# A nanobody against the toxin ParE1

Target, the bacterial toxin ParE1: MHKSKYKLSKLAQAHLHKIKNYTVINFSQMQWNSYKDTLLTGFQMLAENPAVGRSCNDIYQNGFYFPIGKHTAYFTKEDGFILVVAVLGQSQLPQNHLR

Starting nanobody, numbered sequentially along its chain: QVQLVESGGGSVQAGGSLRLSCAASGNTLSSYALGWFRQAPGKEREGVAALYSSFGSTYYADSVKGRFTVSLDNAKNTVYLQMNSLKPEDTALYYCAAAEYEVGPGLYETSDIDYWGQGTQVTVSA

Backbone model:
């Protein structure tokens, strides 16, 4: 069996780029290196254990979410992988950022 | 959609260095997950390096860690593989690869790749 995978949507990639820029500008490259590891570990955990995600079907069809660090990952469960559709801060409203 | 053309292969003695280039046309490489694969005769194509632009992270096969470096030059729309301290076991046809999604963890698998270059030969003599 293949190792469980995650894929990042273009929107999720854009969110991660913003998180990187914010962290580097407001803290440091060292802080980003640490937080990046937190995010990557979280995505891998979700790929291996998608059942830990809570449903957000009323916001995003067949969507699930789970907190990672200071952010929440929004994802769908696919055949053989999860698709991360957004990575939002806890004060961000998902319906304004899920497109 | 994107076309990939590798160059920079050749013959070199063990301990030498080469830099492979992969120029793209049809779209910008920064929009893609990028990597390098290689295939030795009689073996399956294997991942060598991956570049995750969203994180600024790179991953390498254990056999090349510390010796190979992948990079992207956005201005030239070209991805590079710098190969140092080359060994005879690095002899292979090297492929540039691009995918629509960044796919973790680690190196990409061949099934993750949407676009392939035609390959450039690297031969390392003892």
């Amino acid at each position: 069996m293949h190792k469980s995978k995650y894929k990042l949507s273009k929107l999720a990639q854009a969110h991660l780029h913003k998180i990187k820029n914010y962290t580097v500008i407001n803290f440091s490259q060292m802080q980003w290196n640490s937080y990046k590891d937190t995010l990557l570990t979280g995505f891998q955990m979700l790929a291996e254990n998608p059942a830990v995600g809570r449903s957000c079907n009323d916001i995003y069809q067949n969507g699930f979410y789970f907190p990672i660090g200071k952010h929440t990952a929004y994802f769908t469960k696919e055949d053989g992988f999860i698709l991360v559709v957004a990575v939002l801060g806890q004060s961000q409203l998902p319906q304004n950022h899920l497109r | 959609q994107v076309q990939l053309v590798e160059s920079g292969g050749g013959s070199v003695q063990a301990g030498g260095s080469l830099r492979l280039s992969c120029a793209a046309s049809g779209n910008t490489l920064s929009s893609y997950a990028l990597g390098w694969f290689r295939q030795a005769p009689g073996k399956e194509r294997e991942g060598v390096a991956a570049l995750y632009s969203s994180f600024g992270s790179t991953y390498y096969a254990d056999s090349v860690k510390g010796r190979f470096t992948v990079s992207l030059d956005n201005a030239k729309n070209t991805v590079y593989l710098q190969m140092n301290s080359l060994k005879p076991e690095d002899t292979a046809l090297y492929y540039c690869a691009a995918a629509e999604y960044e796919v973790g963890p680690g190196l990409y698998e061949t099934s993750d790749i949407d676009y392939w270059g035609q390959g450039t030969q690297v031969t390392v003599s003892a």

All structures and effects on binding described here are computational predictions, not measurements.

## Step 1: Y59K/Y101D

Y59K/Y101D left predicted binding unchanged, and the parent sequence was kept. The binder's Tyr59, in CDR2, had only grazed target Leu40, and lysine made no steady contact. In CDR3, Tyr101 had rested against target Lys7, Ser9 and Leu83. Aspartate retained only Lys7, suggesting that the ring was dispensable.

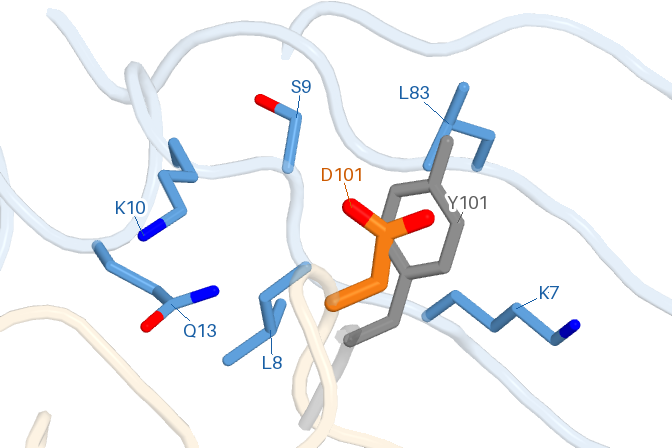
Y101D near target Lys7, Ser9 and Leu83, with the old side chain gray, the new one orange and target residues blue. Dashes in these pictures mark polar contacts in a single prediction; some don't hold up in repeat predictions, and the text doesn't count them.

## Step 2: T110D

T110D was predicted to be tolerated but was not adopted. Neither threonine nor aspartate at this CDR3 position held a contact with the target, so the added charge apparently had no partner.

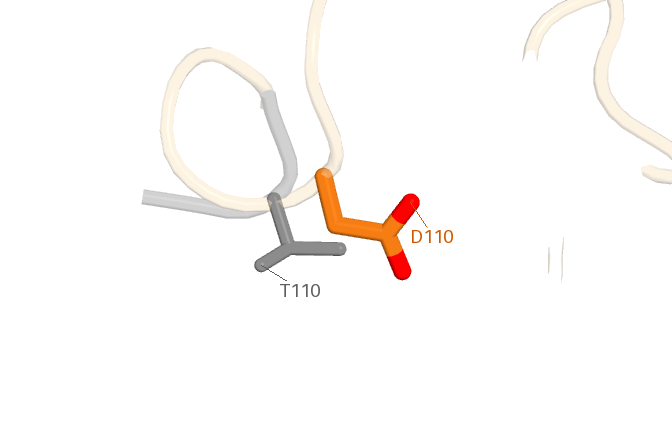
T110D, with no target residue close enough to draw.

## Step 3: Y101W

Y101W reduced predicted binding and was dropped. Tyrosine had fitted against target Lys7, Ser9 and Leu83, but with tryptophan the nanobody could not be placed reliably. The larger, rigid ring may have been hard to accommodate there.

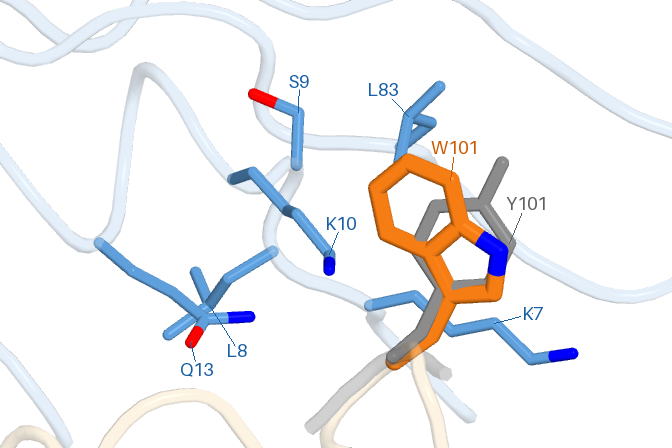
Y101W beside target Lys7, Ser9 and Leu83.

## Step 4: E100R/E102W

The CDR3 pair E100R/E102W was predicted to be damaging and was discarded. The binder's Glu100 had formed a backbone hydrogen bond to target Lys10, while Glu102 paired with the backbone of target Leu8 and touched Gln13. The variant had no dependable binding geometry. Repulsion from Lys10 and crowding by tryptophan were both plausible causes.

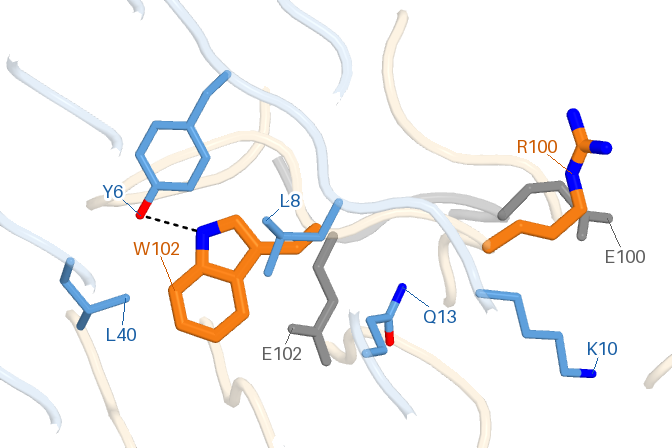
E100R/E102W near target Leu8, Lys10 and Gln13.

## Step 5: S31R/S111T

Predicted binding was unchanged by S31R/S111T, so the parent sequence stood. In CDR1, arginine preserved serine's backbone hydrogen bond to target Lys10, a bond that need not depend on the side chain. CDR3 position 111 stayed out of contact, and the binder's Ser54 lost touch with target Gln13 at no evident cost.

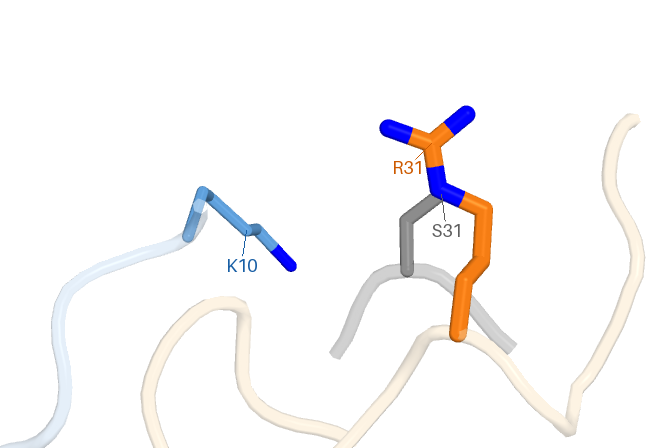
S31R beside target Lys10.

## Step 6: Y101R

Y101R improved predicted binding and became the parent sequence. Arginine lay against target Leu8 and Leu83, giving up tyrosine's contacts with Lys7 and Ser9. Its flexible hydrocarbon stem may have suited these leucines better than a ring did. Target Gln13 also gained a backbone hydrogen bond from the binder's Glu102, while losing its packing with that residue and Ser54.

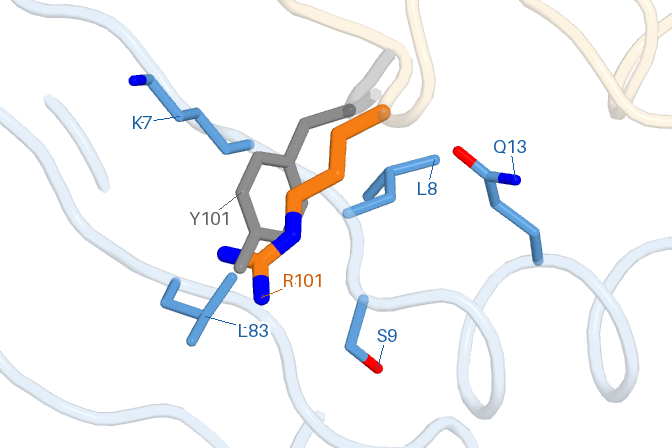
Y101R among target Lys7, Leu8, Ser9 and Leu83.

## Step 7: S54G/S57M

S54G/S57M sharply reduced predicted binding and was rejected. In CDR2, Ser54 had sat against target Leu16, and Ser57 had brushed target Lys36 and Leu40. No reliable complex emerged for the variant. Glycine may have loosened the loop, or methionine may have crowded it.

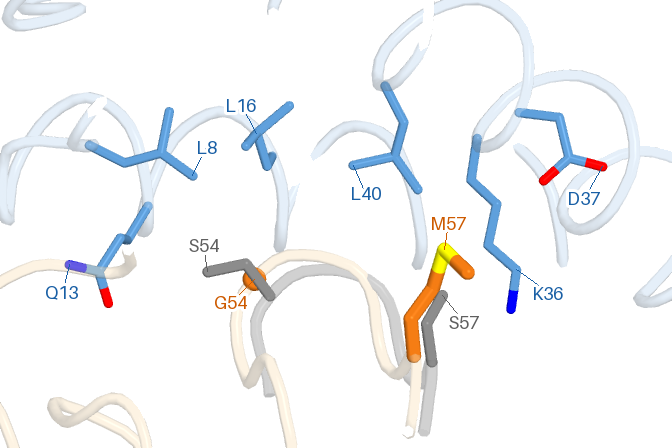
S54G/S57M near target Leu16, Lys36 and Leu40.

## Step 8: E102H/P105H

E102H/P105H was predicted to be severely damaging and was set aside. The binder's Glu102 had made backbone hydrogen bonds to target Leu8 and Gln13, and Pro105 had touched target Gln44. With two histidines, the placement became uncertain. Losing proline's rigidity or adding a ring at 102 could have disturbed CDR3.

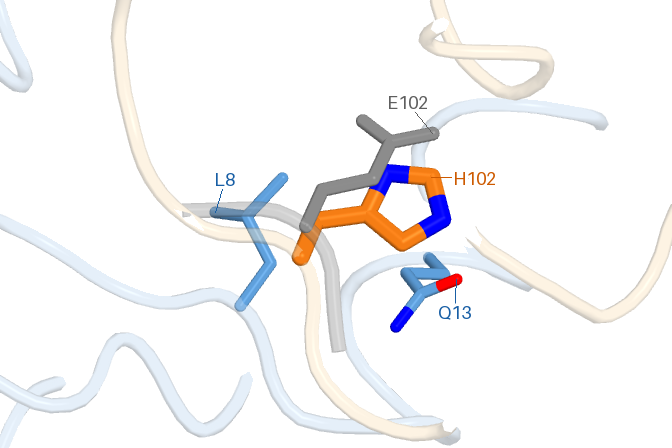
E102H beside target Leu8 and Gln13.

## Step 9: R101E/G104Y

R101E/G104Y was predicted to be advantageous and became the parent sequence. In CDR3, Tyr104 kept glycine's backbone pairing with target Tyr6 and added side-chain packing against Tyr6, Leu8 and Leu40. Glu101 only skimmed the surface that arginine had occupied. Covering a hydrophobic patch with tyrosine was a plausible source of the gain, although neither substitution was tested alone.

Nearby backbone hydrogen bonds also shifted. The binder's Phe55 switched from target Trp32 to Lys36, and its Glu100 from target Lys10 to Gln13.

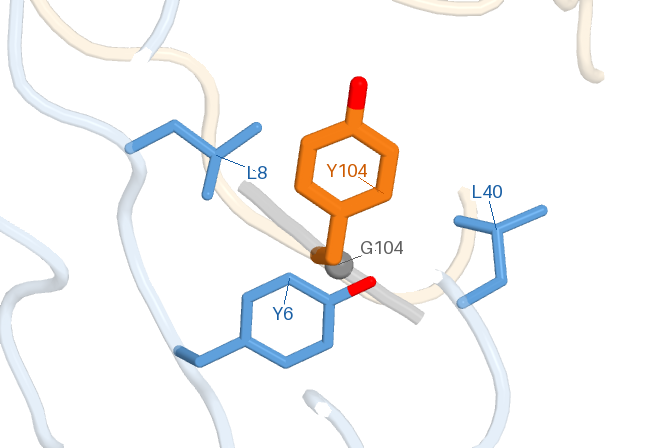
G104Y against target Tyr6, Leu8 and Leu40.

## Step 10: E102F/Y104G

Predicted binding fell steeply with E102F/Y104G, which was not kept. The binder's Phe102 maintained the backbone pairing with target Leu8 and touched Tyr6, Leu8 and Gln13. Gly104, however, lost tyrosine's packing and its backbone bond to target Tyr6, while the binder's Phe55 lost target Leu39 and Phe43. A ring at 102 apparently could not stand in for one at 104.

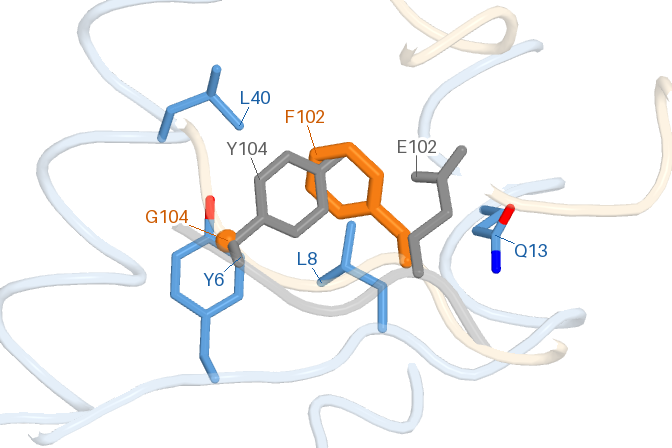
E102F/Y104G near target Tyr6, Leu8, Gln13 and Leu40.

## Step 11: Y104M/D112A

Y104M/D112A greatly reduced predicted binding, leaving the parent sequence in place. Methionine still paired and packed with target Tyr6 but missed Leu8 and Leu40, perhaps for lack of a broad, flat face. Alanine removed the light contact between CDR3 Asp112 and target Lys5. The salt bridge from the binder's Glu100 to target Lys10 also disappeared.

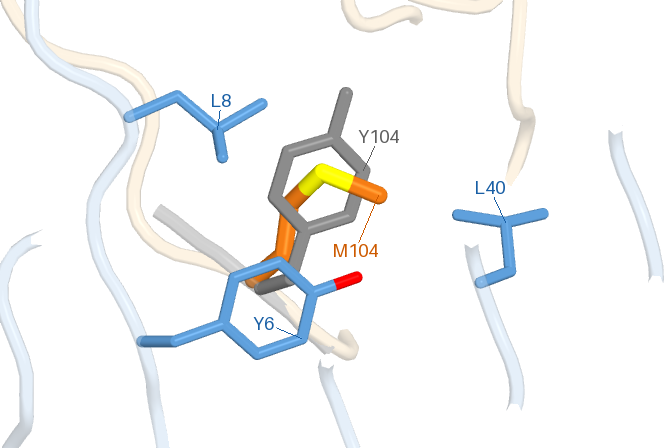
Y104M near target Tyr6, Leu8 and Leu40.

## Step 12: F55K/P105E

F55K/P105E was predicted to be highly damaging and was abandoned. Phe55 of CDR2 had nestled among target Leu16, Trp32, Lys36, Leu39, Leu40 and Phe43, while CDR3 Pro105 touched target Lys3. The variant found no trustworthy orientation. Burying a charge in that largely hydrophobic pocket would be costly, though losing the proline may also have mattered.

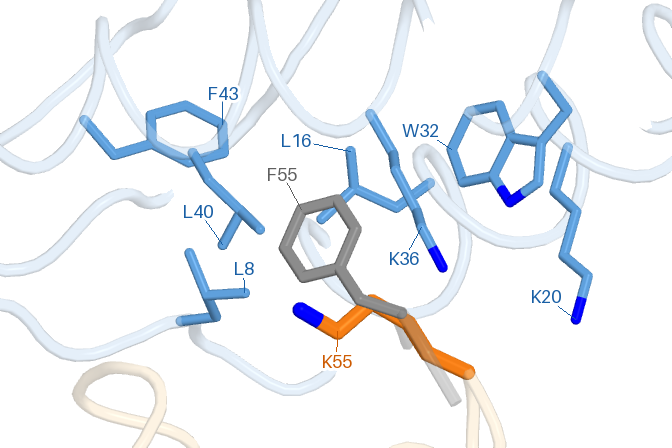
F55K laid onto the earlier design's pose, near target Leu16, Trp32, Leu40 and Phe43.

## Step 13: Y104W/P105I

A large reduction in predicted binding followed Y104W/P105I, and the pair was dropped. The binder's Tyr104 and Pro105 had together spanned target Lys3, Tyr6, Leu8 and Leu40, but their replacements gave no credible complex. Both were hydrophobic, which suggested that size or loop shape mattered too.

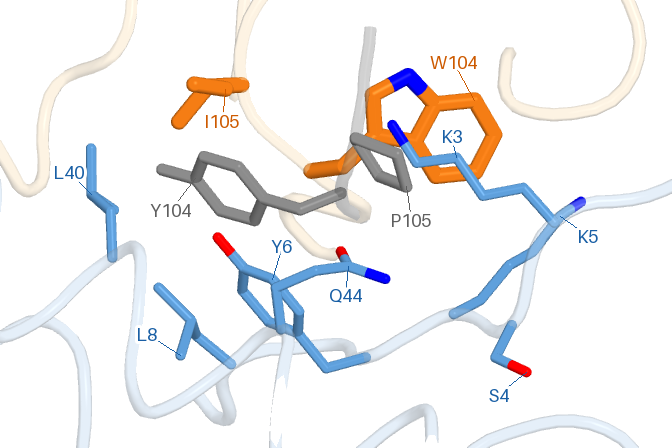
Y104W/P105I near target Lys3, Tyr6, Leu8 and Leu40.

## Step 14: V103F/D112N

V103F/D112N strongly reduced predicted binding and was not retained. In CDR3, phenylalanine extended valine's contact with target Lys7 to Lys5 and Phe81, whereas Asn112 lost touch with Lys5. The binder's Glu101 gained a salt bridge to target Lys7, but Glu100 lost its bridge to Lys10. These mixed changes did not clearly explain so large a drop.

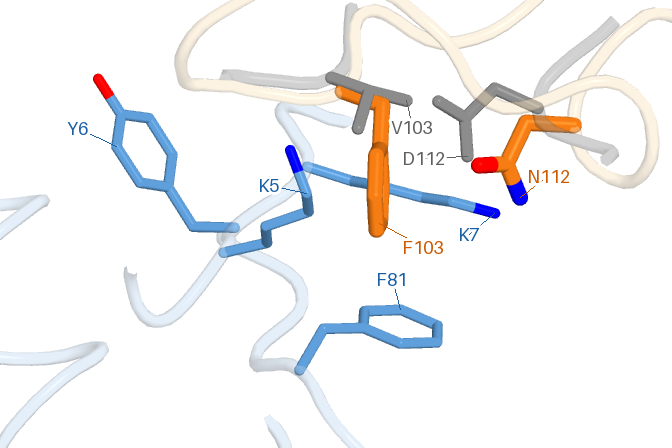
V103F/D112N near target Lys5, Lys7 and Phe81.

## Step 15: E102W/Y104G

E102W/Y104G was predicted to be very damaging and was rejected. The binder's Glu102 and Tyr104 had paired with the backbones of target Leu8 and Tyr6, respectively, but the variant could not be positioned with confidence. As in step 10, moving the aromatic bulk to 102 probably left the hydrophobic patch poorly covered.

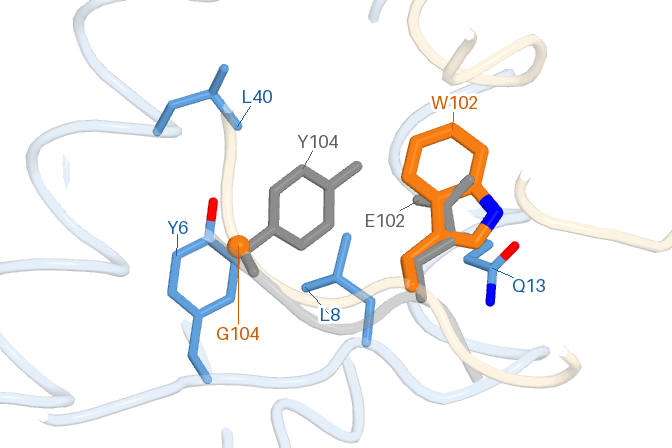
E102W/Y104G near target Tyr6, Leu8, Gln13 and Leu40.

## Step 16: T110D

T110D, now made on the parent sequence from step 9, again left predicted binding unchanged and was not adopted. The binder's position 110 made no lasting target contact with either side chain.

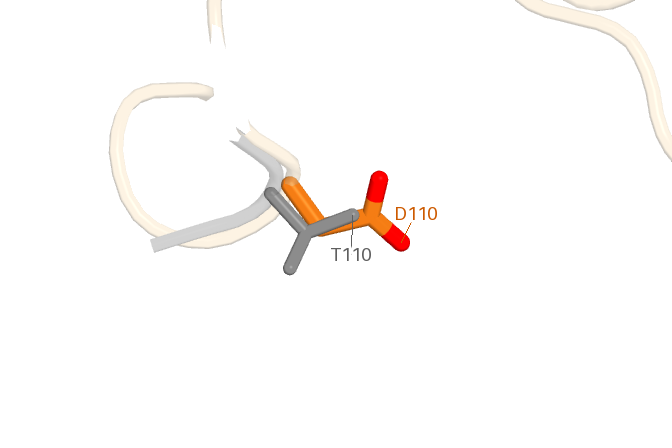
T110D, with no target residue within drawing range.

## Step 17: Y108A/T110D

Y108A/T110D greatly improved predicted binding and became the parent sequence. Neither CDR3 position steadily touched the target before or after. Elsewhere, the binder's Ser53 gained a hydrogen bond to target His17, Glu101 formed a salt bridge to Lys7, and Val103 reached Lys5, while Glu109 lost its bridge to Lys5.

Because T110D alone had been neutral, the gain pointed to Y108A, by itself or in combination. Removing the bulky ring may have let the loop settle differently.

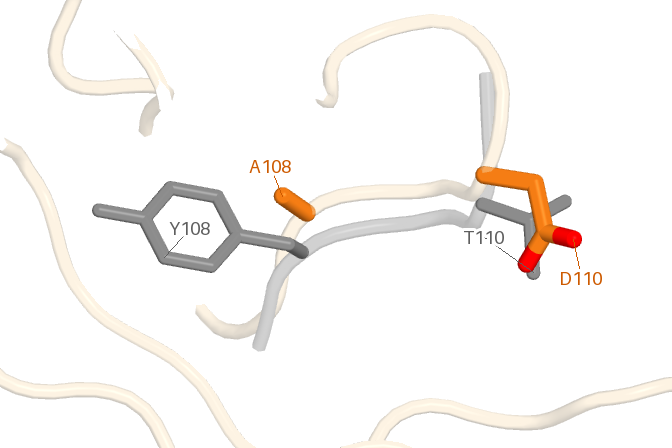
Y108A/T110D, with no target residue near enough to show.

## Step 18: F55W/E102Q

F55W/E102Q markedly reduced predicted binding and was discarded. The binder's Phe55 had filled the pocket around target Trp32 and Phe43, and Glu102 had paired with target Leu8 and touched Gln13. No convincing arrangement was found for the variant. Tryptophan may have been too large, although the lost charge at 102 could have contributed.

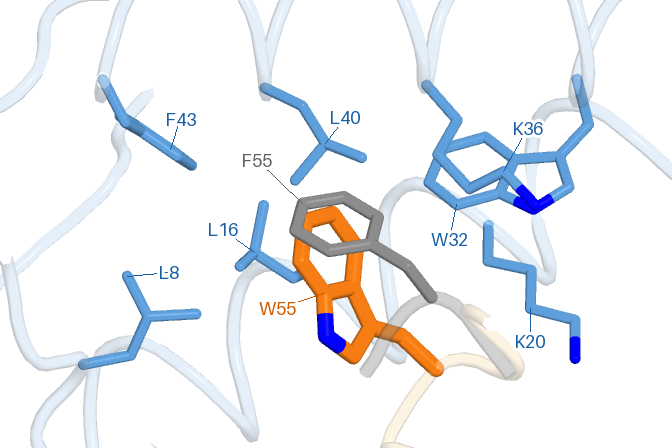
F55W near target Leu16, Trp32, Leu40 and Phe43.

## What ParE1 wants from a binder

The best design came from step 17 and carried Y101E/G104Y/Y108A/T110D. Its interface was modelled with confidence, and its predicted binding was far better than that of the starting nanobody.

Final sequence: QVQLVESGGGSVQAGGSLRLSCAASGNTLSSYALGWFRQAPGKEREGVAALYSSFGSTYYADSVKGRFTVSLDNAKNTVYLQMNSLKPEDTALYYCAAAEEEVYPGLAEDSDIDYWGQGTQVTVSA

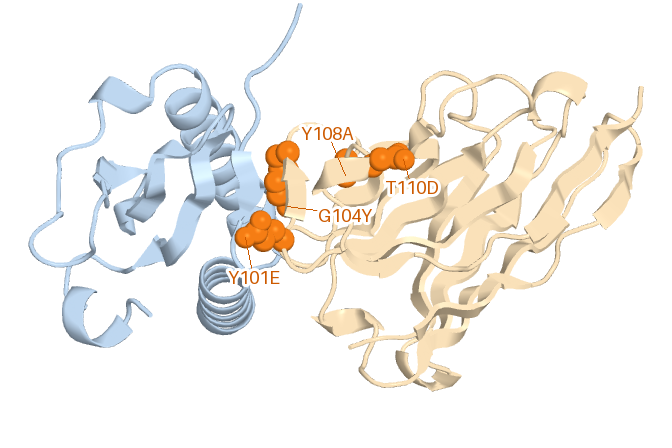
The final complex, with the target pale blue, the binder pale orange and side chains that differ from the start as orange spheres.

The predictions favored two aromatic anchors on the binder: Phe55 in the helical pocket around target Leu16, Trp32 and Phe43, and Tyr104 over target Tyr6, Leu8 and Leu40. Between the target's strand and CDR3, they favored backbone pairing through the binder's Glu102 and Tyr104, with a compact Val103 between them and Pro105 following.

Acidic side chains suited the surrounding lysines. In the final model, the binder's Glu100 met target Lys10, Glu101 met Lys7, and Asp112 met Lys5 and Lys7, although position 101 had also accepted arginine. Away from the contact surface, alanine was favored at 108, at least alongside Asp110.

The predictions disfavored tryptophan at binder position 101, as well as variants that replaced either anchor, put a ring at 102 or 103, removed Pro105, neutralized Asp112 or altered Ser54 and Ser57. Apart from Y101W, these were all paired substitutions, so each residue's share of the loss remained an inference.